Q: The target is a mammalian glutathione peroxidase: VSLVVNVASQCGFTDQHYQALQQLQRDLGPHHFNVLAFPCNQFGQQEPDSNKEIESFARRTYSVSFPMFSKIAVTGTGAHPAFKYLTQTSGKEPTWNFWKYLVAPDGKVVGAWDPTVSVDEIKPQITALVRKLILQKREDL

The starting design is an 83-residue minibinder: LRGVRNMRVLEFKEYFEGFFTALAEVGGERIFFEYAEKVPDQVTAFRVREEDGEDVIRRVELSEEDRRVVIEEFKRLIAEYRQ

Predicted structure:
């Protein structure tokens, strides 16, 4: 189970999201879950720094332990294939920083949320999906 | 940051339902504001400066009074936008 997020260091949603995403990774990471963070500078030019500076900021300020990727485009003709897939499958294109896409292990997008939906609001749905997967594995053994 | 009562709005956009941005001139500086109706008590401000042909942004803090002034301006701008 993955929560895929386009991130930025200089956004009004940054502090709230990085704190909550790291807590989510800490809580669910042992249970086949990861946050996958993709920096993007397309919205408000709010991710201007180098990939090294972006990762350093996240690690030093928020103790981030989830995977952080190189900066990408998430919309338009040059959008990274992963985000083209997320958009096409969900019908929901990123319109700002901190869109969140919940991806099941089979690759289906089961939820997509704009930055005004907090991680805490999403967490019950993520937890339920992870728990269902754990129970299914026990039954299949 | 000073002069928010005299801010002059240069651009106003809705990026998605209930989320608005404003580029404004405040005390001779360009300030970029973010406002979400779902979080009505919060507004975020960034100073915008051009360096080497690129816009560079850095977050700036608003006093409690200045925050209230900017939020009220957003409410007025949103009302006009929806007419």
């Amino acid at each position: 189970v993955s929560l895929v997020v386009n991130v930025a260091s200089q956004c009004g949603f940054t502090d709230q999201h990085y704190q909550a995403l790291q807590q989510l990774q800490r809580d669910l990471g042992p249970h086949h879950f990861n946050v996958l963070a993709f920096p993007c500078n397309q919205f408000g030019q709010q991710e201007p720094d180098s990939n090294k500076e972006i990762e350093s900021f996240a690690r030093r300020t928020y103790s981030v332990s989830f995977p952080m990727f190189s900066k990408i485009a998430v919309t338009g003709t040059g959008a990274h294939p992963a985000f083209k897939y997320l958009t096409q499958t969900s019908g929901k294109e990123p319109t700002w920083n901190f869109w969140k896409y919940l991806v099941a292990p089979d690759g289906k997008v089961v939820g997509a949320w704009d930055p005004t939906v907090s991680v805490d609001e999403i967490k019950p749905q993520i937890t339920a999906l992870v728990r269902k997967l754990i129970l299914q594995k026990r039954e299949d053994l | 940051l000073r002069g928010v009562r005299n801010m002059r709005v240069l651009e106003f956009k809705e990026y998605f339902e209930g989320f608005f941005t404003a580029l404004a001139e405040v005390g001779g500086e360009r300030i970029f504001f973010e406002y979400a109706e779902k979080v009505p008590d919060q507004v975020t401000a960034f100073r915008v400066r051009e360096e080497d042909g690129e816009d560079v942004i850095r977050r700036v803090e608003l006093s409690e009074e200045d925050r209230r002034v900017v939020i009220e301006e957003f409410k007025r701008l949103i009302a006009e936008y929806r007419q």

Where do they meet?

A: The binder's strands lie against a site made mostly of target loops. Binder Tyr15, Phe16, Phe19, Thr21, Phe32 and Glu34 gather around target Trp96, while other contacts reach the target's Gln10 to Phe13 stretch, Gln46 and the region around Thr116. All structures and outcomes here are computed, not measured.

Q: What does Arg59Gln do, on the binder's fifth strand?

A: It scores level with the parent, meaning the best design so far, and is not kept. Arginine only grazes target Gln10 and Cys11, and glutamine grazes Gln10, so little seems to be at stake.

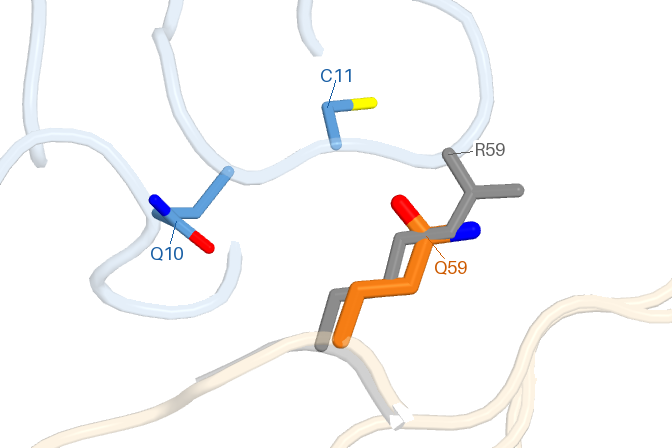
Arg59Gln, with the old side chain in gray, the new one in orange, and target Gln10 and Cys11 in blue. In every panel, a dashed line is a polar contact in that particular model; the description keeps to bonds found in a majority of the models.

Q: And Phe46Tyr, on the fourth strand?

A: This swap is computed to be unfavorable. Phenylalanine rests against target Gln10 and Cys11. The added hydroxyl may fit poorly there, but the variant cannot be placed reliably, so the cause is uncertain.

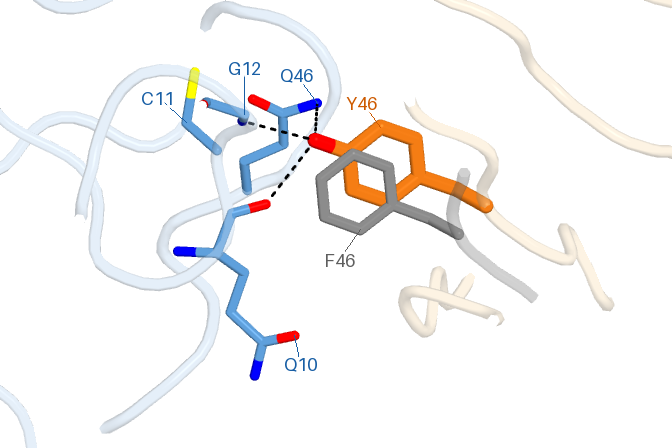
Phe46Tyr beside target Gln10, Cys11, Gly12 and Gln46.

Q: What about Tyr15Asn, on the first strand?

A: It scores above the parent and is carried forward. Both the large ring and the small amide lie against target Trp96, so the contacts do not explain the gain.

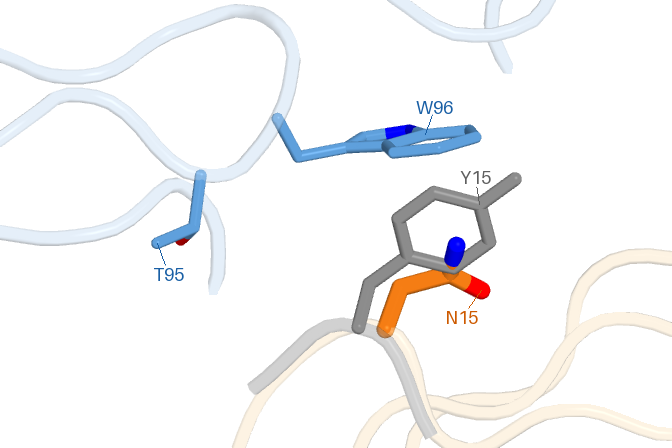
Tyr15Asn with target Thr95 and Trp96.

Q: How does Phe32Ile fare, on the third strand?

A: It scores below the parent. Phenylalanine leans on target Trp96, whereas isoleucine makes no lasting contact. The shorter, branched side chain probably cannot reach the indole ring.

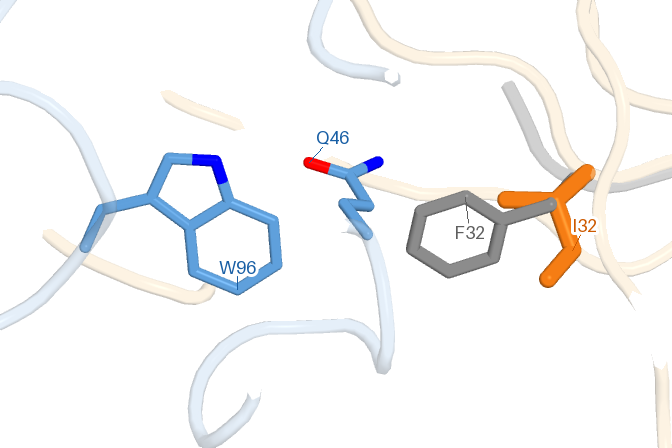
Phe32Ile with target Gln46 and Trp96.

Q: What happens with Ile57Lys, on the fifth strand?

A: It is computed to be favorable and joins the parent. Isoleucine sits against target Gln10 and Gln46, while lysine instead hydrogen-bonds to the backbone of target Gly44. A long, flexible donor plausibly suits this polar loop.

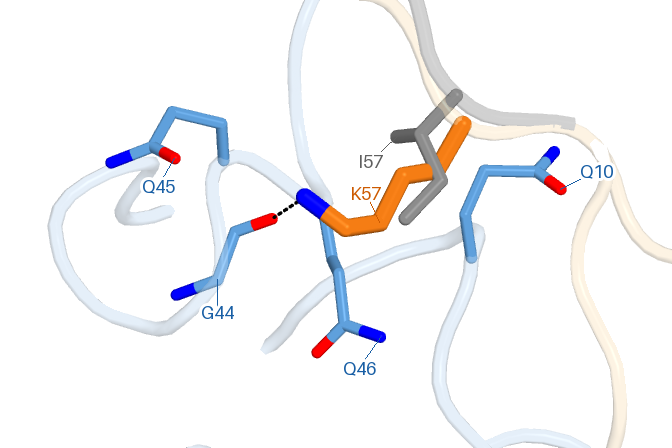
Ile57Lys among target Gln10, Gly44, Gln45 and Gln46.

Q: And Val39Tyr, in the loop after the third strand?

A: It scores above the parent and is kept. Valine has no stable contact with the target, but tyrosine lies against target Thr116 and hydrogen-bonds to its backbone. The extra reach and the hydroxyl likely bring this position into the interface.

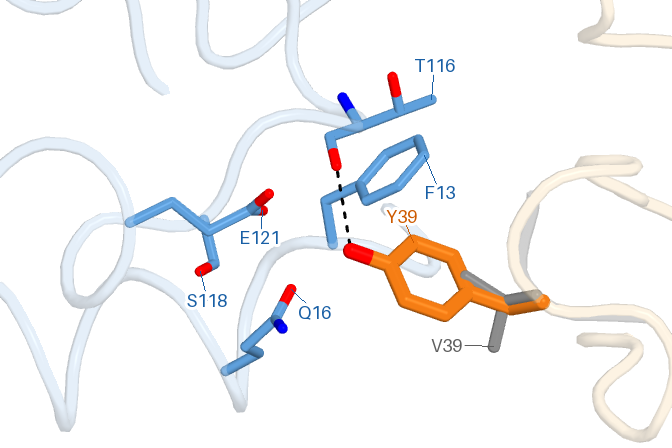
Val39Tyr with target Phe13, Thr116 and Glu121.

Q: What does Phe19Ile do, on the second strand?

A: It scores far below the parent. Phenylalanine touches both Phe13 and Trp96 of the target, and with isoleucine no dependable binding arrangement emerges. The ring may be needed to bridge those two aromatic residues.

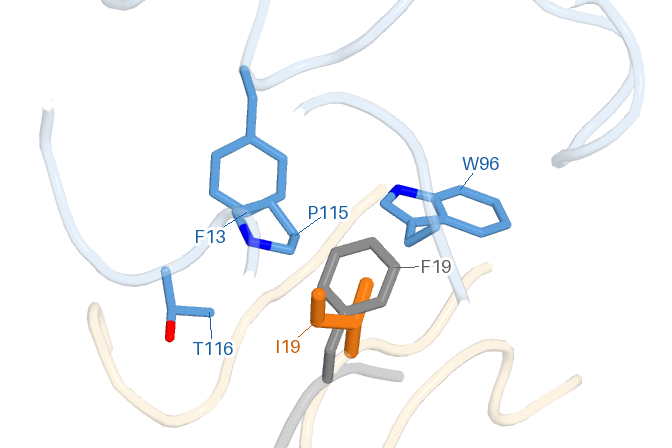
Phe19Ile with target Phe13, Trp96, Pro115 and Thr116.

Q: How about Phe16Met, on the first strand?

A: It is computed to be about neutral, so Phe16 stays. The ring covers target Thr95, Trp96, Asp114, Pro115 and Thr116, while methionine retains only Asp114 and Pro115. Why that loss costs so little is unclear.

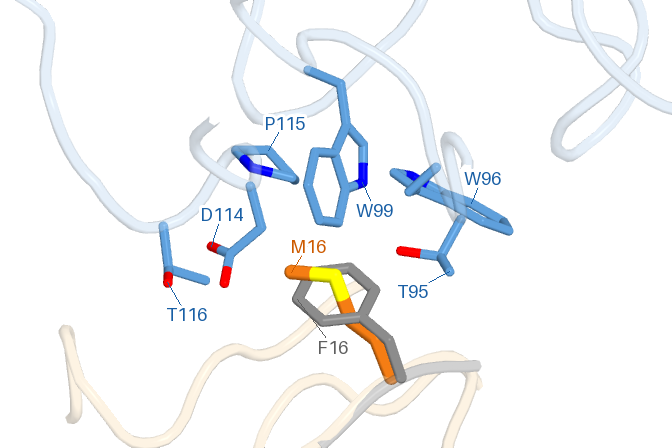
Phe16Met with target Thr95, Trp96, Asp114, Pro115 and Thr116.

Q: Back in the binder's loop, what about Tyr39Lys?

A: It scores below the parent. Lysine trades tyrosine's hold on target Thr116 for a hydrogen bond to target Gln16, and binder Lys38 loses its salt bridge to target Glu121. The new bond apparently does not repay those losses.

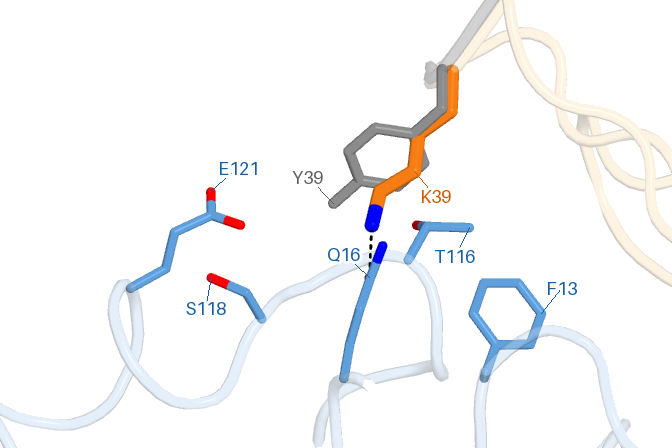
Tyr39Lys with target Gln16, Thr116 and Glu121.

Q: And Tyr39Gln?

A: This trial is computed to be unfavorable too. Glutamine gives up target Thr116 and only brushes target Phe13. Binder Lys38 shifts its hydrogen bond from the backbone of Thr116 to the side chain and again loses its salt bridge. Polarity alone seems a poor substitute for tyrosine's ring and hydroxyl.

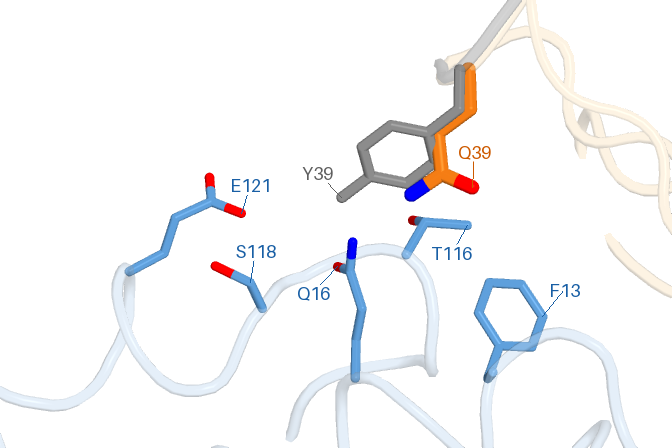
Tyr39Gln with target Phe13, Thr116 and Glu121.

Q: What comes of Glu34Trp, on the third strand?

A: It scores far below the parent. Glutamate hydrogen-bonds to target Gln46 and the backbone of target Gly12. With tryptophan the binder sits differently, and the new ring meets target Phe38, Phe69 and His80. A bulky indole probably cannot replace a hydrogen-bond acceptor in the original polar niche.

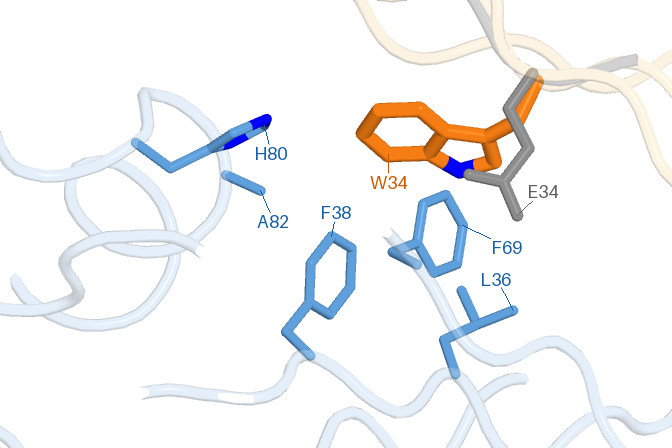
Glu34Trp, with the old binder laid onto the new pose, near target Phe38, Phe69 and His80.

Q: How does Phe46Thr do?

A: It is computed to be unfavorable. Threonine only skims target Gln10 and Gln46, losing the ring's contact with Gln10 and Cys11, although binder Arg59 now settles against Gln10. Together with the tyrosine trial, this suggests that the patch prefers a plain, nonpolar ring.

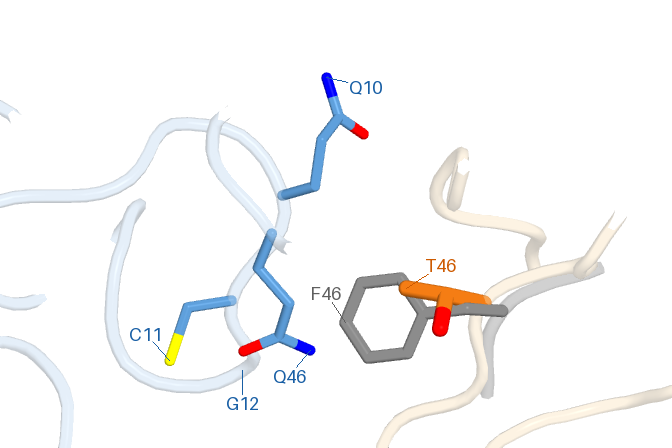
Phe46Thr beside target Gln10, Cys11 and Gln46.

Q: What about Lys57Asn?

A: It scores below the parent. Asparagine keeps the hydrogen bond to the backbone of target Gly44, and binder Val56 gains contact with target Pro48, so the contacts leave the drop unexplained. Lysine's length or charge may matter.

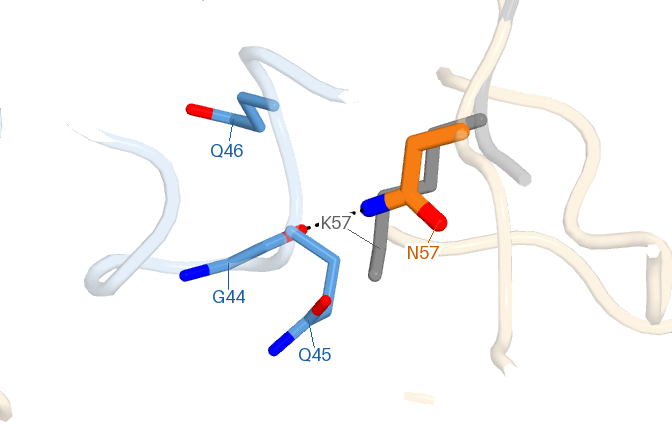
Lys57Asn with target Gly44, Gln45 and Gln46.

Q: And Ala36Tyr, on the third strand?

A: It is computed to be strongly unfavorable. Alanine lightly touches target Phe13 and Thr116. Tyrosine presses on Thr116 and binder Val56 picks up target Pro48, but binder Phe16 loses target Thr95 and Asp114, and binder Lys38 no longer rests against Thr116. The added bulk appears to push its neighbors off the target.

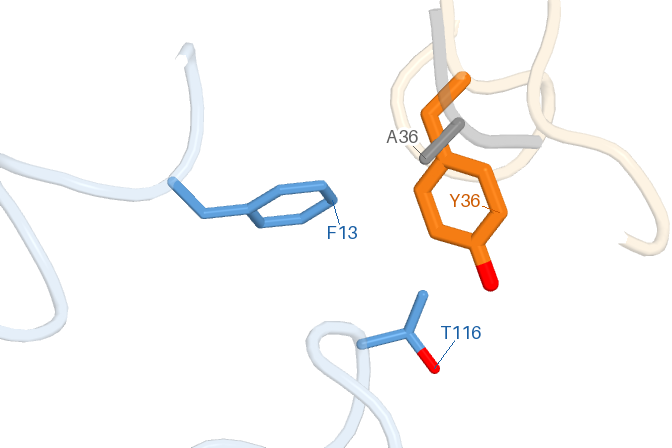
Ala36Tyr with target Phe13 and Thr116.

Q: What does Phe32Trp do?

A: It scores about even with the parent, which keeps Phe32. Either ring lies against target Trp96. Since isoleucine loses that contact, an aromatic side chain with enough reach seems to be what counts.

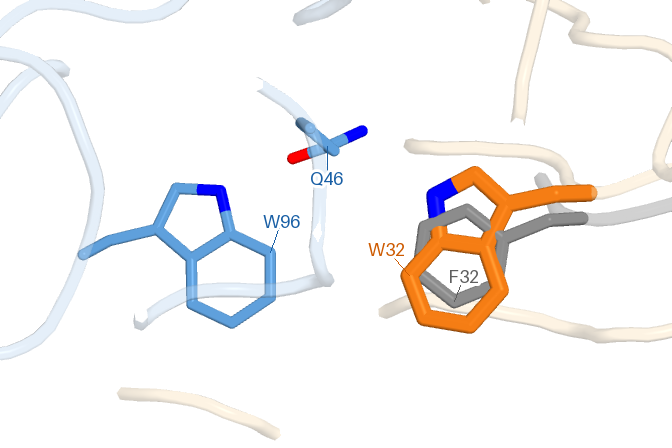
Phe32Trp with target Gln46 and Trp96.

Q: How about Asn15Val?

A: The swap is computed to be roughly neutral and is not kept. Valine touches target Trp96 as asparagine does, and binder Lys57 gains contact with target Gln46. Asparagine's advantage over tyrosine may therefore reflect size more than polarity.

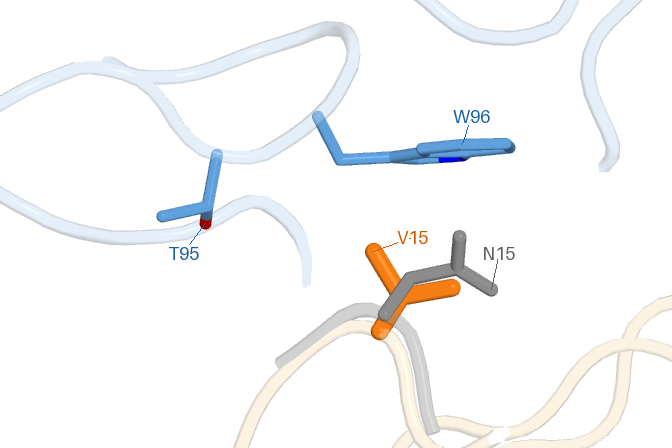
Asn15Val with target Thr95 and Trp96.

Q: And Phe19Trp?

A: It scores far below the parent. Tryptophan still touches target Phe13 and Trp96, so the contacts alone give no reason. With isoleucine also faring badly, the space may closely match phenylalanine's size and shape.

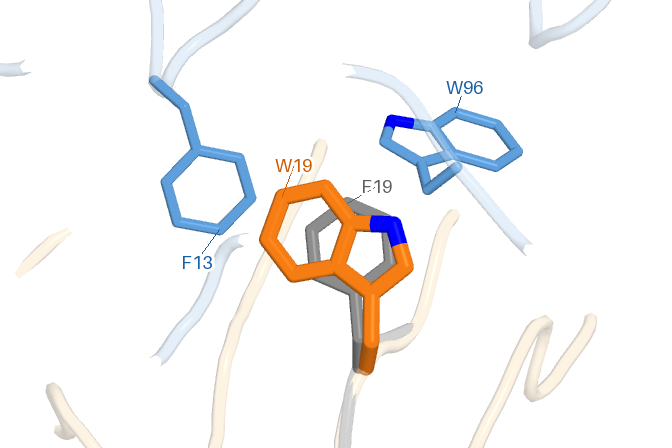
Phe19Trp with target Phe13 and Trp96.

Q: Which design comes out best overall?

A: The one carrying Tyr15Asn, Val39Tyr and Ile57Lys: LRGVRNMRVLEFKENFEGFFTALAEVGGERIFFEYAEKYPDQVTAFRVREEDGEDVKRRVELSEEDRRVVIEEFKRLIAEYRQ

It scores far above the start, and its interface is predicted with confidence. The model also shows a salt bridge from binder Arg58 to target Asp49, and a backbone hydrogen bond between binder Arg59 and target Gln10.

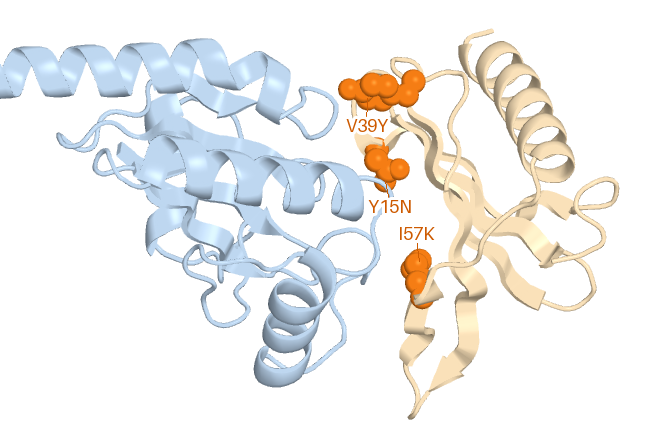
The whole final complex, with the target in pale blue, the binder in pale orange, and the side chains changed by Tyr15Asn, Val39Tyr and Ile57Lys as orange spheres.

Q: So what does this target want from a binder?

A: The predictions favor aromatic side chains around target Trp96: phenylalanine at binder position 19, which also reaches target Phe13, and phenylalanine or tryptophan at 32. Nearby, position 16 accepts phenylalanine or methionine, and 15 prefers a compact residue such as asparagine or valine. Binder Phe46 covers target Gln10 and Cys11.

Around these, they favor polar links from binder Glu34 to target Gly12 and Gln46, from binder Lys57 to target Gly44, and from binder Lys38 and Tyr39 to target Thr116, with Lys38 also pairing with target Glu121.

On the binder, they argue against bulky rings at 34 and 36, isoleucine or tryptophan at 19, isoleucine at 32, tyrosine or threonine at 46, asparagine in place of Lys57, and lysine or glutamine in place of Tyr39.